# Designing a minibinder against an ArsR-family regulator

The binder covers a mostly helical surface of its target, an ArsR-family DNA-binding transcriptional regulator from Actinomycetes. Alanines, threonines and leucines form a largely nonpolar patch there, bordered by arginine, histidine and asparagine side chains. All structures here are predicted, and every binding outcome is computed from them rather than measured.

Target sequence: MANLDADAAATVAATLQALATPSRLLILTQLRQGPRAVTELAEAVGMEQSAVSHQLRLLRNLGLVTGTRQGRSIVYSLYDTHVAQLLDEAVYHVEHLRLGLVDRPDRAG

Starting binder, 64 residues: SMTMEEVLREFRRWLRENGGRYGLPAYAKFAALARRAGIEDAEEALELFSEVYERFEAEEAAAQ

The two are predicted to dock like this:
């Protein structure tokens, strides 16, 4: 047990569980490309606007996204660059290993 | 096991001691307490956390 202490491990586990929901990941990966309104997110991820709004509320309370009012719309973005880096690593890792994506070493790595 | 009243009391104490604004660590603490009260579903725990945290923030703002 030379890794995390129990409290830190619980926090990391909860963080990963919060990120492991498919609908949440789809929304977050859209936001890593840039700020988006609810309507843009709903179209991009194929979800109803009310469902996306609900997920954004949960993500905001988790400290993963922030919303800024722009006119009559709220535009959401990732909270900081650390969240974006975590998403990049998680998406790459999962696609490479869990989804059975073919590893093509002829691409620059 | 814990009752929900005990969960809320312990979570509110933790929030005061830990700044109250840290999203993921606060969720992790709440989820751990909620599991001891029989709430094992992570999505349910997140929904409850969101309601409790928003209520706590509103109460703190009103007490200012």

Every substitution is in the binder. Each variant is made from the best design so far and compared with it.

## Glu47Ile, Phe49Ile and Glu54Asp

What happens when helix 3 receives two isoleucines and a shorter acid?

Prediction: Binding is expected to weaken greatly. In the starting design, Glu47 hydrogen-bonds to target His54, Phe49 rests against target Asn61, and Glu54 forms a salt bridge with target Arg57. Isoleucine cannot supply that hydrogen bond, and aspartate may fall short, but the variant cannot be placed reliably enough to tell.

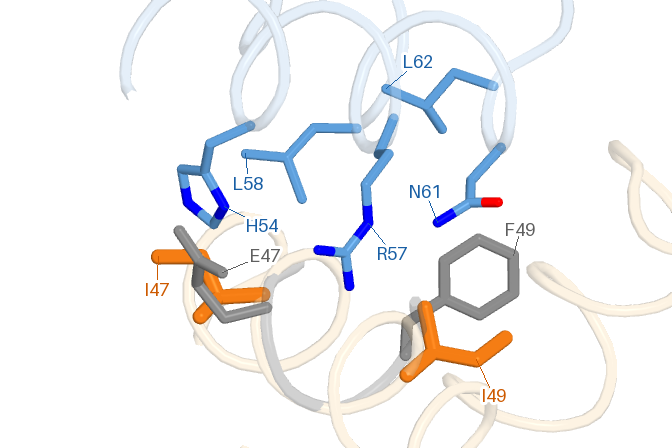
Glu47Ile and Phe49Ile, with old side chains gray, new ones orange, and target residues including His54 and Asn61 blue. In every panel, a dashed line is a polar contact in that particular model; the text counts only contacts that most of the models share.

## Leu46Ala, Glu47Lys and Tyr53Arg

How does helix 3 fare with a trimmed leucine and added positive charge?

Prediction: These substitutions are predicted to weaken binding. Ala46 keeps leucine's contact with target Leu62 but loses Leu58, and Lys47 gives up the hydrogen bond to target His54. Arg53 bonds to the backbone of target Asn61, yet lies near target Arg60, where repulsion may offset the gain.

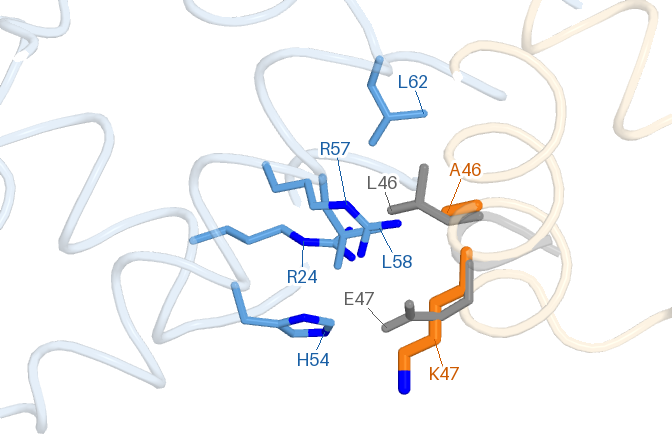
Leu46Ala and Glu47Lys beside target His54, Leu58 and Leu62.

## Leu24Arg, Leu46Tyr and Ser50Tyr

What follows from placing arginine in helix 2 and two tyrosines in helix 3?

Prediction: Much weaker binding is predicted, with no dependable bound structure. Both original leucines touch target Leu62, while Ser50 hydrogen-bonds to target Asn61. Charge and bulky rings plausibly fit this closely packed region poorly.

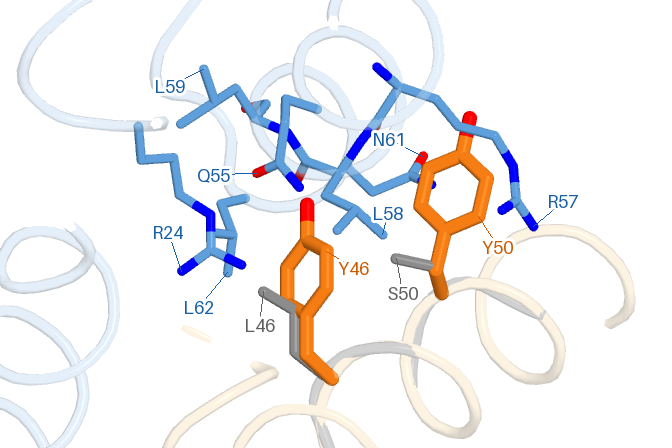
Leu46Tyr and Ser50Tyr overlaid on the earlier design's pose, near target Leu58, Asn61 and Leu62.

## Glu17Arg, Tyr27Trp and Arg36Asn

What does a larger ring in helix 2 do alongside charge changes in helices 1 and 2?

Prediction: This variant is predicted to strengthen binding. Trp27 retains tyrosine's packing against target Ala14 and Leu62, reaches Ala18, and hydrogen-bonds to the Ala14 backbone. Its broad indole ring suits a surface of small side chains. Binder positions 17 and 36 make no lasting target contact, so tryptophan is the likeliest contributor, though it is not tested alone. All three substitutions carry forward.

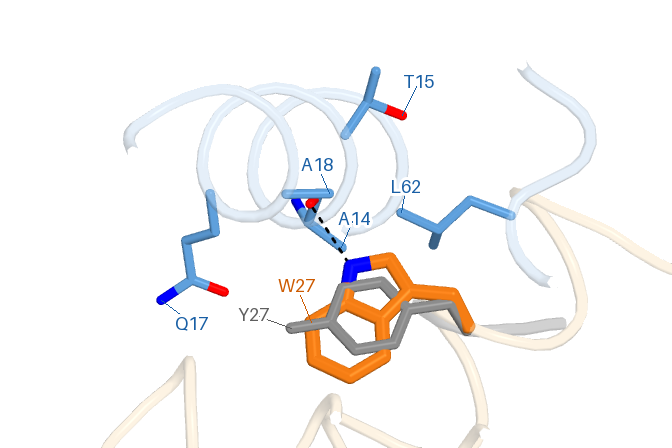
Tyr27Trp with target Ala14, Ala18 and Leu62.

## Leu46Ala, Ser50Arg and Glu51Ala

How do two alanines and an arginine in helix 3 affect binding?

Prediction: Modelled binding weakens sharply, and the binder's placement becomes uncertain. Leu46 normally lies against target Leu58 and Leu62, Ser50 bonds to target Asn61, and Glu51 only grazes target Arg57. Lost nonpolar packing and a long cation near the target's arginines could both contribute.

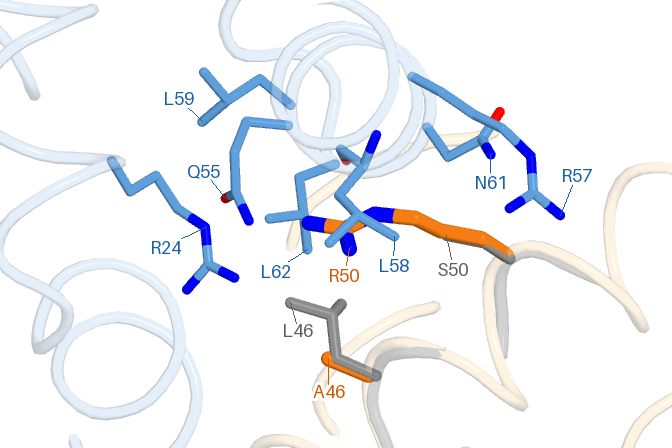
Ser50Arg and Leu46Ala superimposed on the earlier design's pose, with target Arg57, Leu58 and Asn61.

## Trp27Phe, Ser50Thr and Arg55Glu

What comes of a smaller ring in helix 2, plus a branched alcohol and a charge reversal in helix 3?

Prediction: The combination is predicted to weaken binding. Phe27 loses target Ala18 and the bond to the Ala14 backbone. Thr50 touches target Arg57, Leu58 and Asn61, but lacks serine's hydrogen bond despite keeping a hydroxyl. Binder position 55 stays out of steady contact. The added packing apparently does not repay these losses.

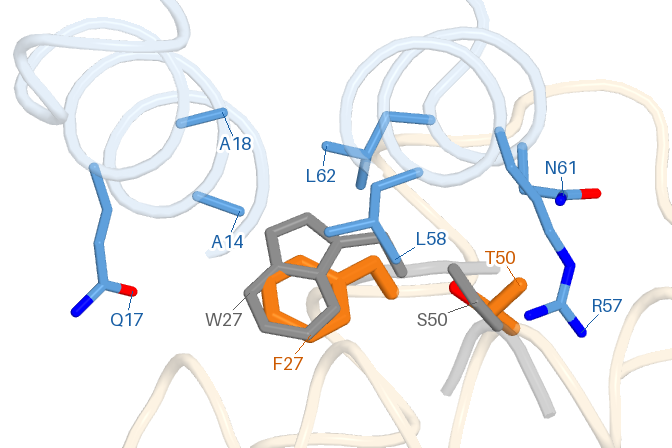
Trp27Phe and Ser50Thr among target Ala14, Ala18, Arg57 and Asn61.

## Gly23Arg, Leu24Tyr and Leu46Phe

What if a loop glycine and leucines in helices 2 and 3 all grow larger?

Prediction: Binding is computed to weaken substantially. Gly23 skims target residues 61 to 63, Leu24 nestles against target Thr15, Leu62 and Leu64, and Leu46 also meets Leu62. Extra bulk might disrupt the backbone hydrogen bond between Leu24 and target Leu62, although no trustworthy complex is available to show this.

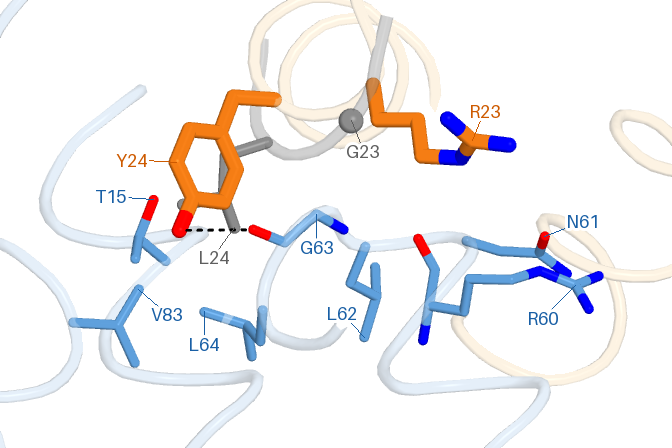
Leu24Tyr and Gly23Arg near target Thr15, Leu62, Gly63 and Leu64.

## Leu24Ala, Phe49Tyr and Tyr53Phe

What results from trimming a helix 2 leucine while swapping aromatic residues in helix 3?

Prediction: Binding is expected to stay about the same. Ala24 only brushes the patch that leucine covers, and binder Trp27 loses target Ala18. Meanwhile, Tyr49 gains a hydrogen bond to the backbone of target Asn61, and Phe53 preserves packing against that residue. Gains and losses may cancel, and the variant is not kept.

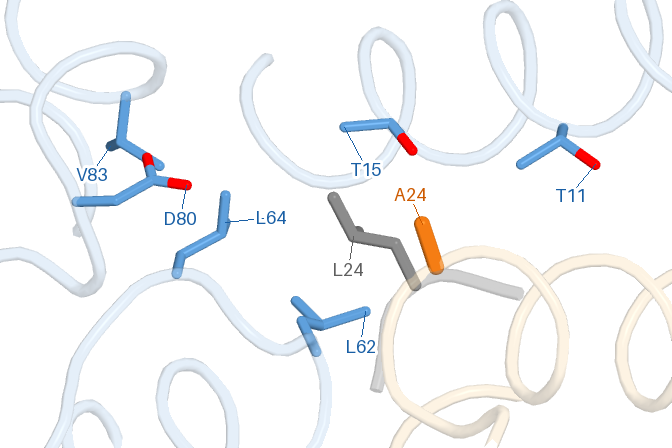
Leu24Ala facing target Thr11, Thr15, Leu62 and Leu64.

## Glu43Ile, Ser50Tyr and Glu54Gln

How does helix 3 respond to losing two charges and gaining a ring?

Prediction: A large loss of binding strength is predicted, with no reliable docking. The substitutions remove the acids that pair with target Arg24 and Arg57, from binder positions 43 and 54 respectively. Tyrosine may also crowd the spot where Ser50 bonds to target Asn61.

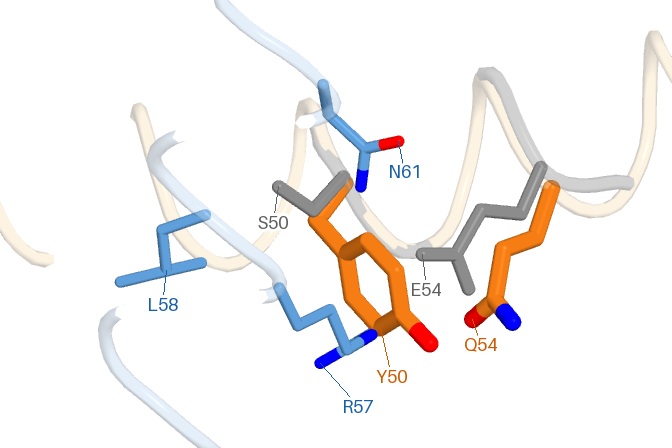
Ser50Tyr and Glu54Gln laid over the earlier design's pose, beside target Arg57, Leu58 and Asn61.

## Phe49Tyr

What does adding a hydroxyl to this helix 3 ring do by itself?

Prediction: It is predicted to strengthen binding. The ring still rests against target Asn61, and the residue now also hydrogen-bonds to its backbone, a likely source of the gain. This suggests that Leu24Ala, Tyr53Phe or both mask the benefit in the earlier combination. Tyr49 joins the best design so far.

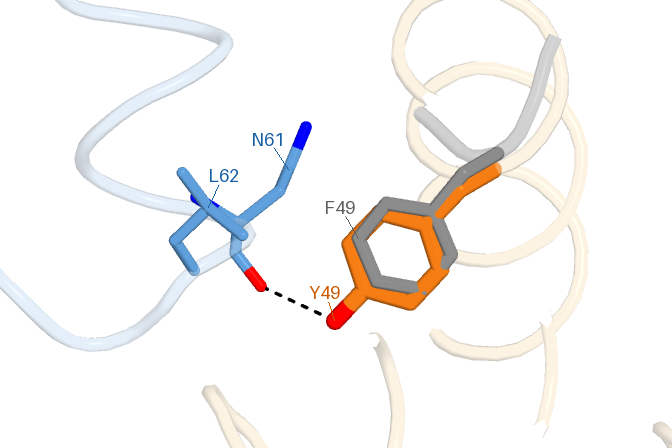
Phe49Tyr next to target Asn61 and Leu62.

## Glu43Ile, Glu47Met and Glu54Gln

What happens when three glutamates in helix 3 become neutral?

Prediction: Computed binding weakens greatly. The original acids form salt bridges with target Arg24 and Arg57 and a hydrogen bond with His54. The variant's contacts are too uncertain to read, but the result fits a basic surface that favors acidic partners.

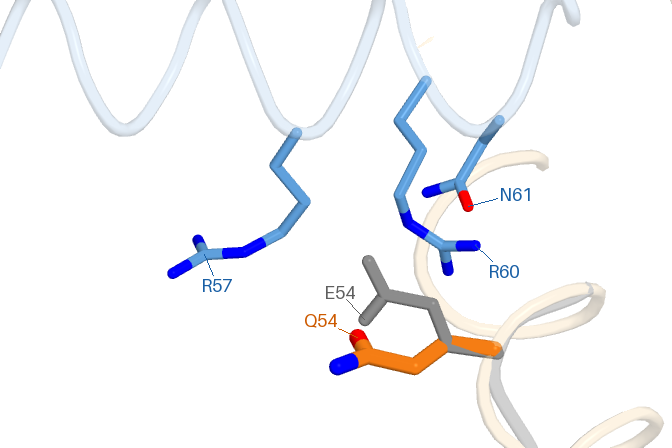
Glu54Gln mapped onto the earlier design's pose, with target Arg57, Arg60 and Asn61.

## Trp27Phe, Arg35Asn and Ser50Glu

How do phenylalanine and asparagine in helix 2 combine with another acid in helix 3?

Prediction: Together they are predicted to weaken binding severely, leaving the bound arrangement unresolved. Phenylalanine cannot donate tryptophan's hydrogen bond to target Ala14, and glutamate may be too long for serine's place beside target Asn61. Binder Arg35 has no persistent target contact to lose.

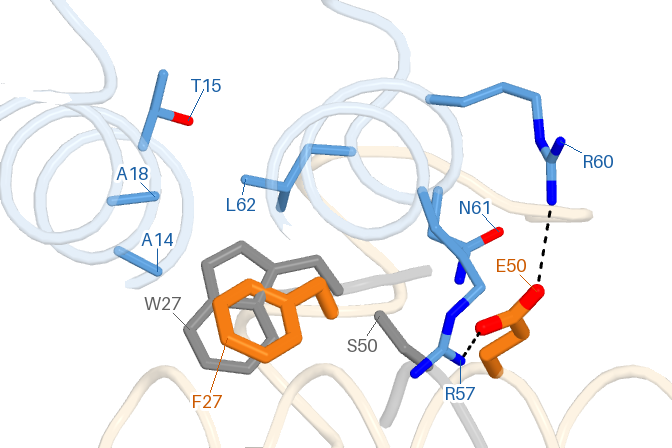
Trp27Phe and Ser50Glu with target Ala14, Ala18, Arg57 and Asn61.

## Leu24Arg, Glu43Tyr and Glu54His

What is the effect of arginine in helix 2 when rings replace two helix 3 acids?

Prediction: Far weaker binding is expected, and no convincing complex emerges. Arginine puts charge where Leu24 meets target Leu62 and Leu64, while the rings cannot reproduce the salt bridges to target Arg24 and Arg57. Either change in chemistry could be responsible.

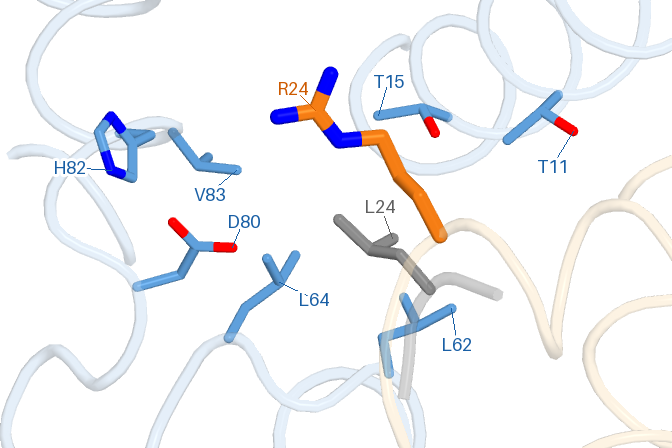
Leu24Arg overlaid on the earlier design's pose, near target Thr15, Leu62 and Leu64.

## Leu46Met

How does a longer, unbranched nonpolar side chain fare in helix 3?

Prediction: Methionine is predicted to weaken binding. It leaves target Leu58 and Leu62 for Gln17, Ala18 and Arg24. Binder Tyr49 picks up target Leu62, but binder Leu24, Trp27 and Glu57 lose their respective contacts of packing with Leu62, packing with Ala18 and a salt bridge with Arg60. Shape therefore seems to matter here as well as hydrophobicity.

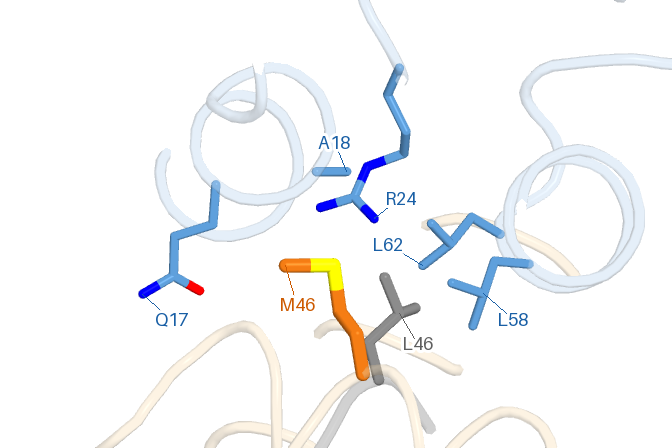
Leu46Met amid target Gln17, Ala18, Arg24, Leu58 and Leu62.

## Trp27Tyr, Ala37Met and Ser50Asp

What do tyrosine and methionine in helix 2 do alongside a short acid in helix 3?

Prediction: Binding is predicted to weaken greatly. Tyr27 hydrogen-bonds to target Gln17 but loses Ala18 and the Ala14 backbone bond. Asp50 keeps a hydrogen bond to target Asn61 and adds a salt bridge with Arg57, while Met37 makes no steady contact. Target Arg60 switches from binder Glu57 to Glu54. These contacts do not readily explain so large a decline.

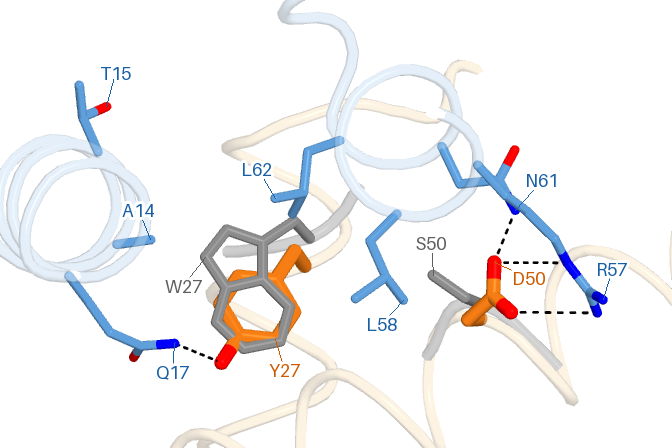
Trp27Tyr and Ser50Asp beside target Ala14, Gln17, Arg57 and Asn61.

## Ala28Leu, Tyr49Gln and Glu57Val

What if a helix 2 alanine grows while helix 3 gives up a ring and an acid?

Prediction: Modelled binding becomes much weaker, without a credible placement. Leucine may crowd target Thr11, which Ala28 already touches. The other substitutions remove the ring lying against target Asn61 and the acid paired with target Arg60, so the causes cannot be separated.

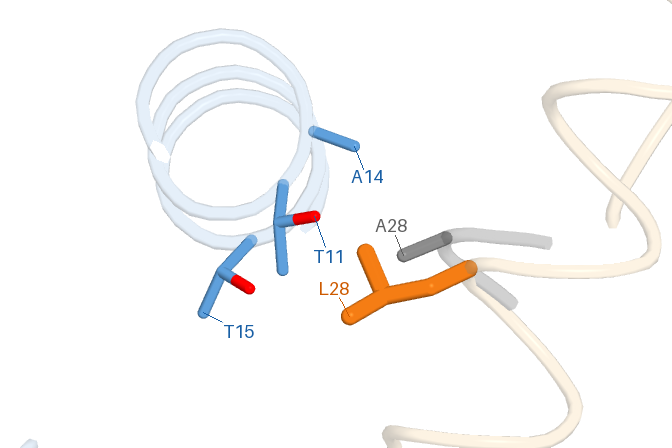
Ala28Leu by target Thr11, Ala14 and Thr15.

## Leu8Val, Arg17Glu and Tyr22Lys

How do two helix 1 substitutions and a lysine in the following loop affect binding?

Prediction: They are predicted to strengthen binding. Unlike tyrosine, Lys22 settles against target Arg60 and Asn61, and binder Gly23 gains a backbone-to-backbone hydrogen bond with Asn61. Binder positions 8 and 17 make no steady target contact. The loop's new contacts may outweigh the like charges of Lys22 and target Arg60, along with the loss of binder Tyr53's packing and Glu57's salt bridge. All three substitutions carry forward, restoring the original Glu17.

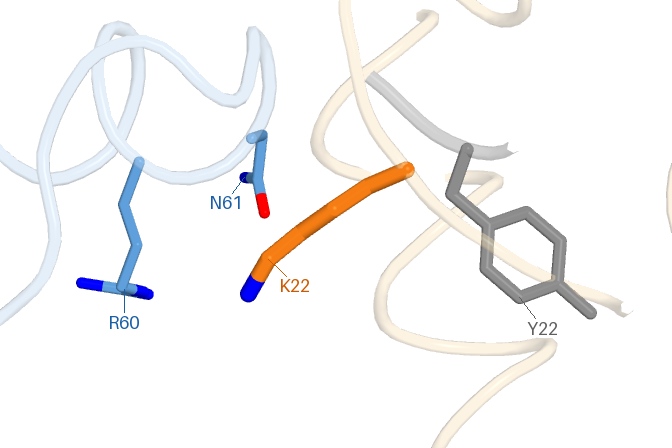
Tyr22Lys alongside target Arg60 and Asn61.

## Lys22Tyr, Trp27Phe and Tyr49Phe

What follows from tyrosine in the loop and phenylalanines in helices 2 and 3?

Prediction: The variant is predicted to weaken binding sharply. Tyr22 leaves target Arg60 and Asn61 and merely grazes Tyr79, while binder Gly23 loses its backbone bond. The phenylalanines retain some packing, but contact with target Ala18 disappears, as do the hydrogen bonds to the Ala14 and Asn61 backbones. Aromatic packing alone appears to be a poor substitute.

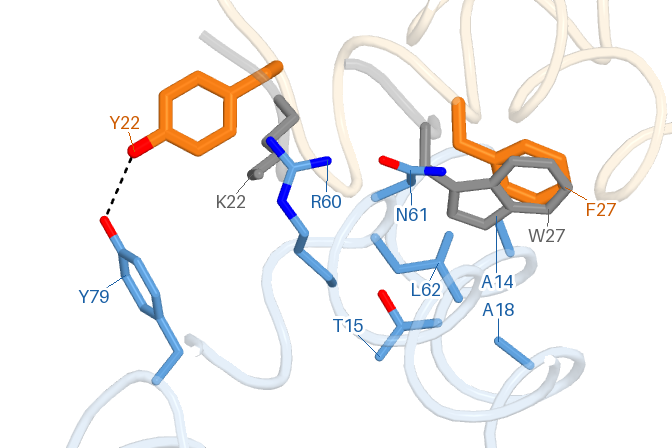
Trp27Phe and Lys22Tyr with target Ala14, Ala18, Asn61 and Tyr79.

## Trp14Tyr, Ser50Glu and Glu54Asp

What results from a smaller ring in helix 1, with one acid added and another shortened in helix 3?

Prediction: Expected binding is far weaker, and the binder's position is unclear. Binder Trp14 has no lasting target contact, though it may support the fold. Ser50 and Glu54 both hydrogen-bond to target Asn61, and Glu54 pairs with target Arg57, so changing their lengths may disturb this network.

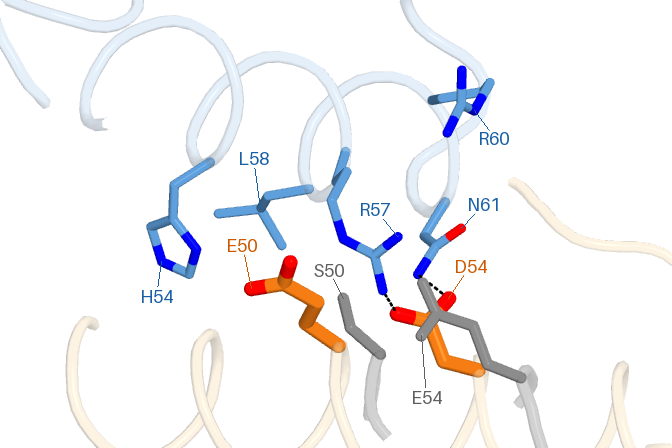
Ser50Glu and Glu54Asp near target Arg57, Arg60 and Asn61.

## Leu8Val, Tyr22Lys, Tyr27Trp, Arg36Asn and Phe49Tyr together

The best design overall differs from the start by these five substitutions. It is predicted to bind far more strongly, and its interface is modelled with confidence.

Final sequence: SMTMEEVVREFRRWLRENGGRKGLPAWAKFAALARNAGIEDAEEALELYSEVYERFEAEEAAAQ

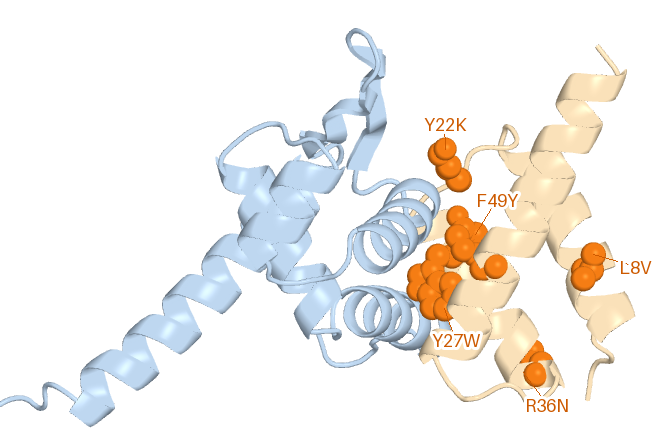
The whole final complex, with the target pale blue, the binder pale orange, and side chains that differ from the start as orange spheres.

## What this target wants from a binder

The predictions favor nonpolar packing around target Leu62, supplied by binder Leu24, Trp27 and Leu46. At position 46, even methionine does worse than leucine. They also favor rings that can hydrogen-bond to the target backbone: Trp27 to target Ala14, and Tyr49 to target Asn61. The loop containing Lys22 and Gly23 appears to add to the hold on Asn61.

Around this center, the favored design keeps glutamates at 43, 47 and 54, facing target Arg24, His54 and Arg57. Small residues fill the close approaches, with Ala28 against target Thr11 and Ser50 bonded to target Asn61.

Only positions 46 and 49 are tested alone, so the other preferences are inferred from combinations. With that caution, the predictions argue against replacing Ser50, neutralizing or shortening the interface glutamates, putting charge or rings in place of the interface leucines, and removing the hydrogen-bond donors at 27 and 49.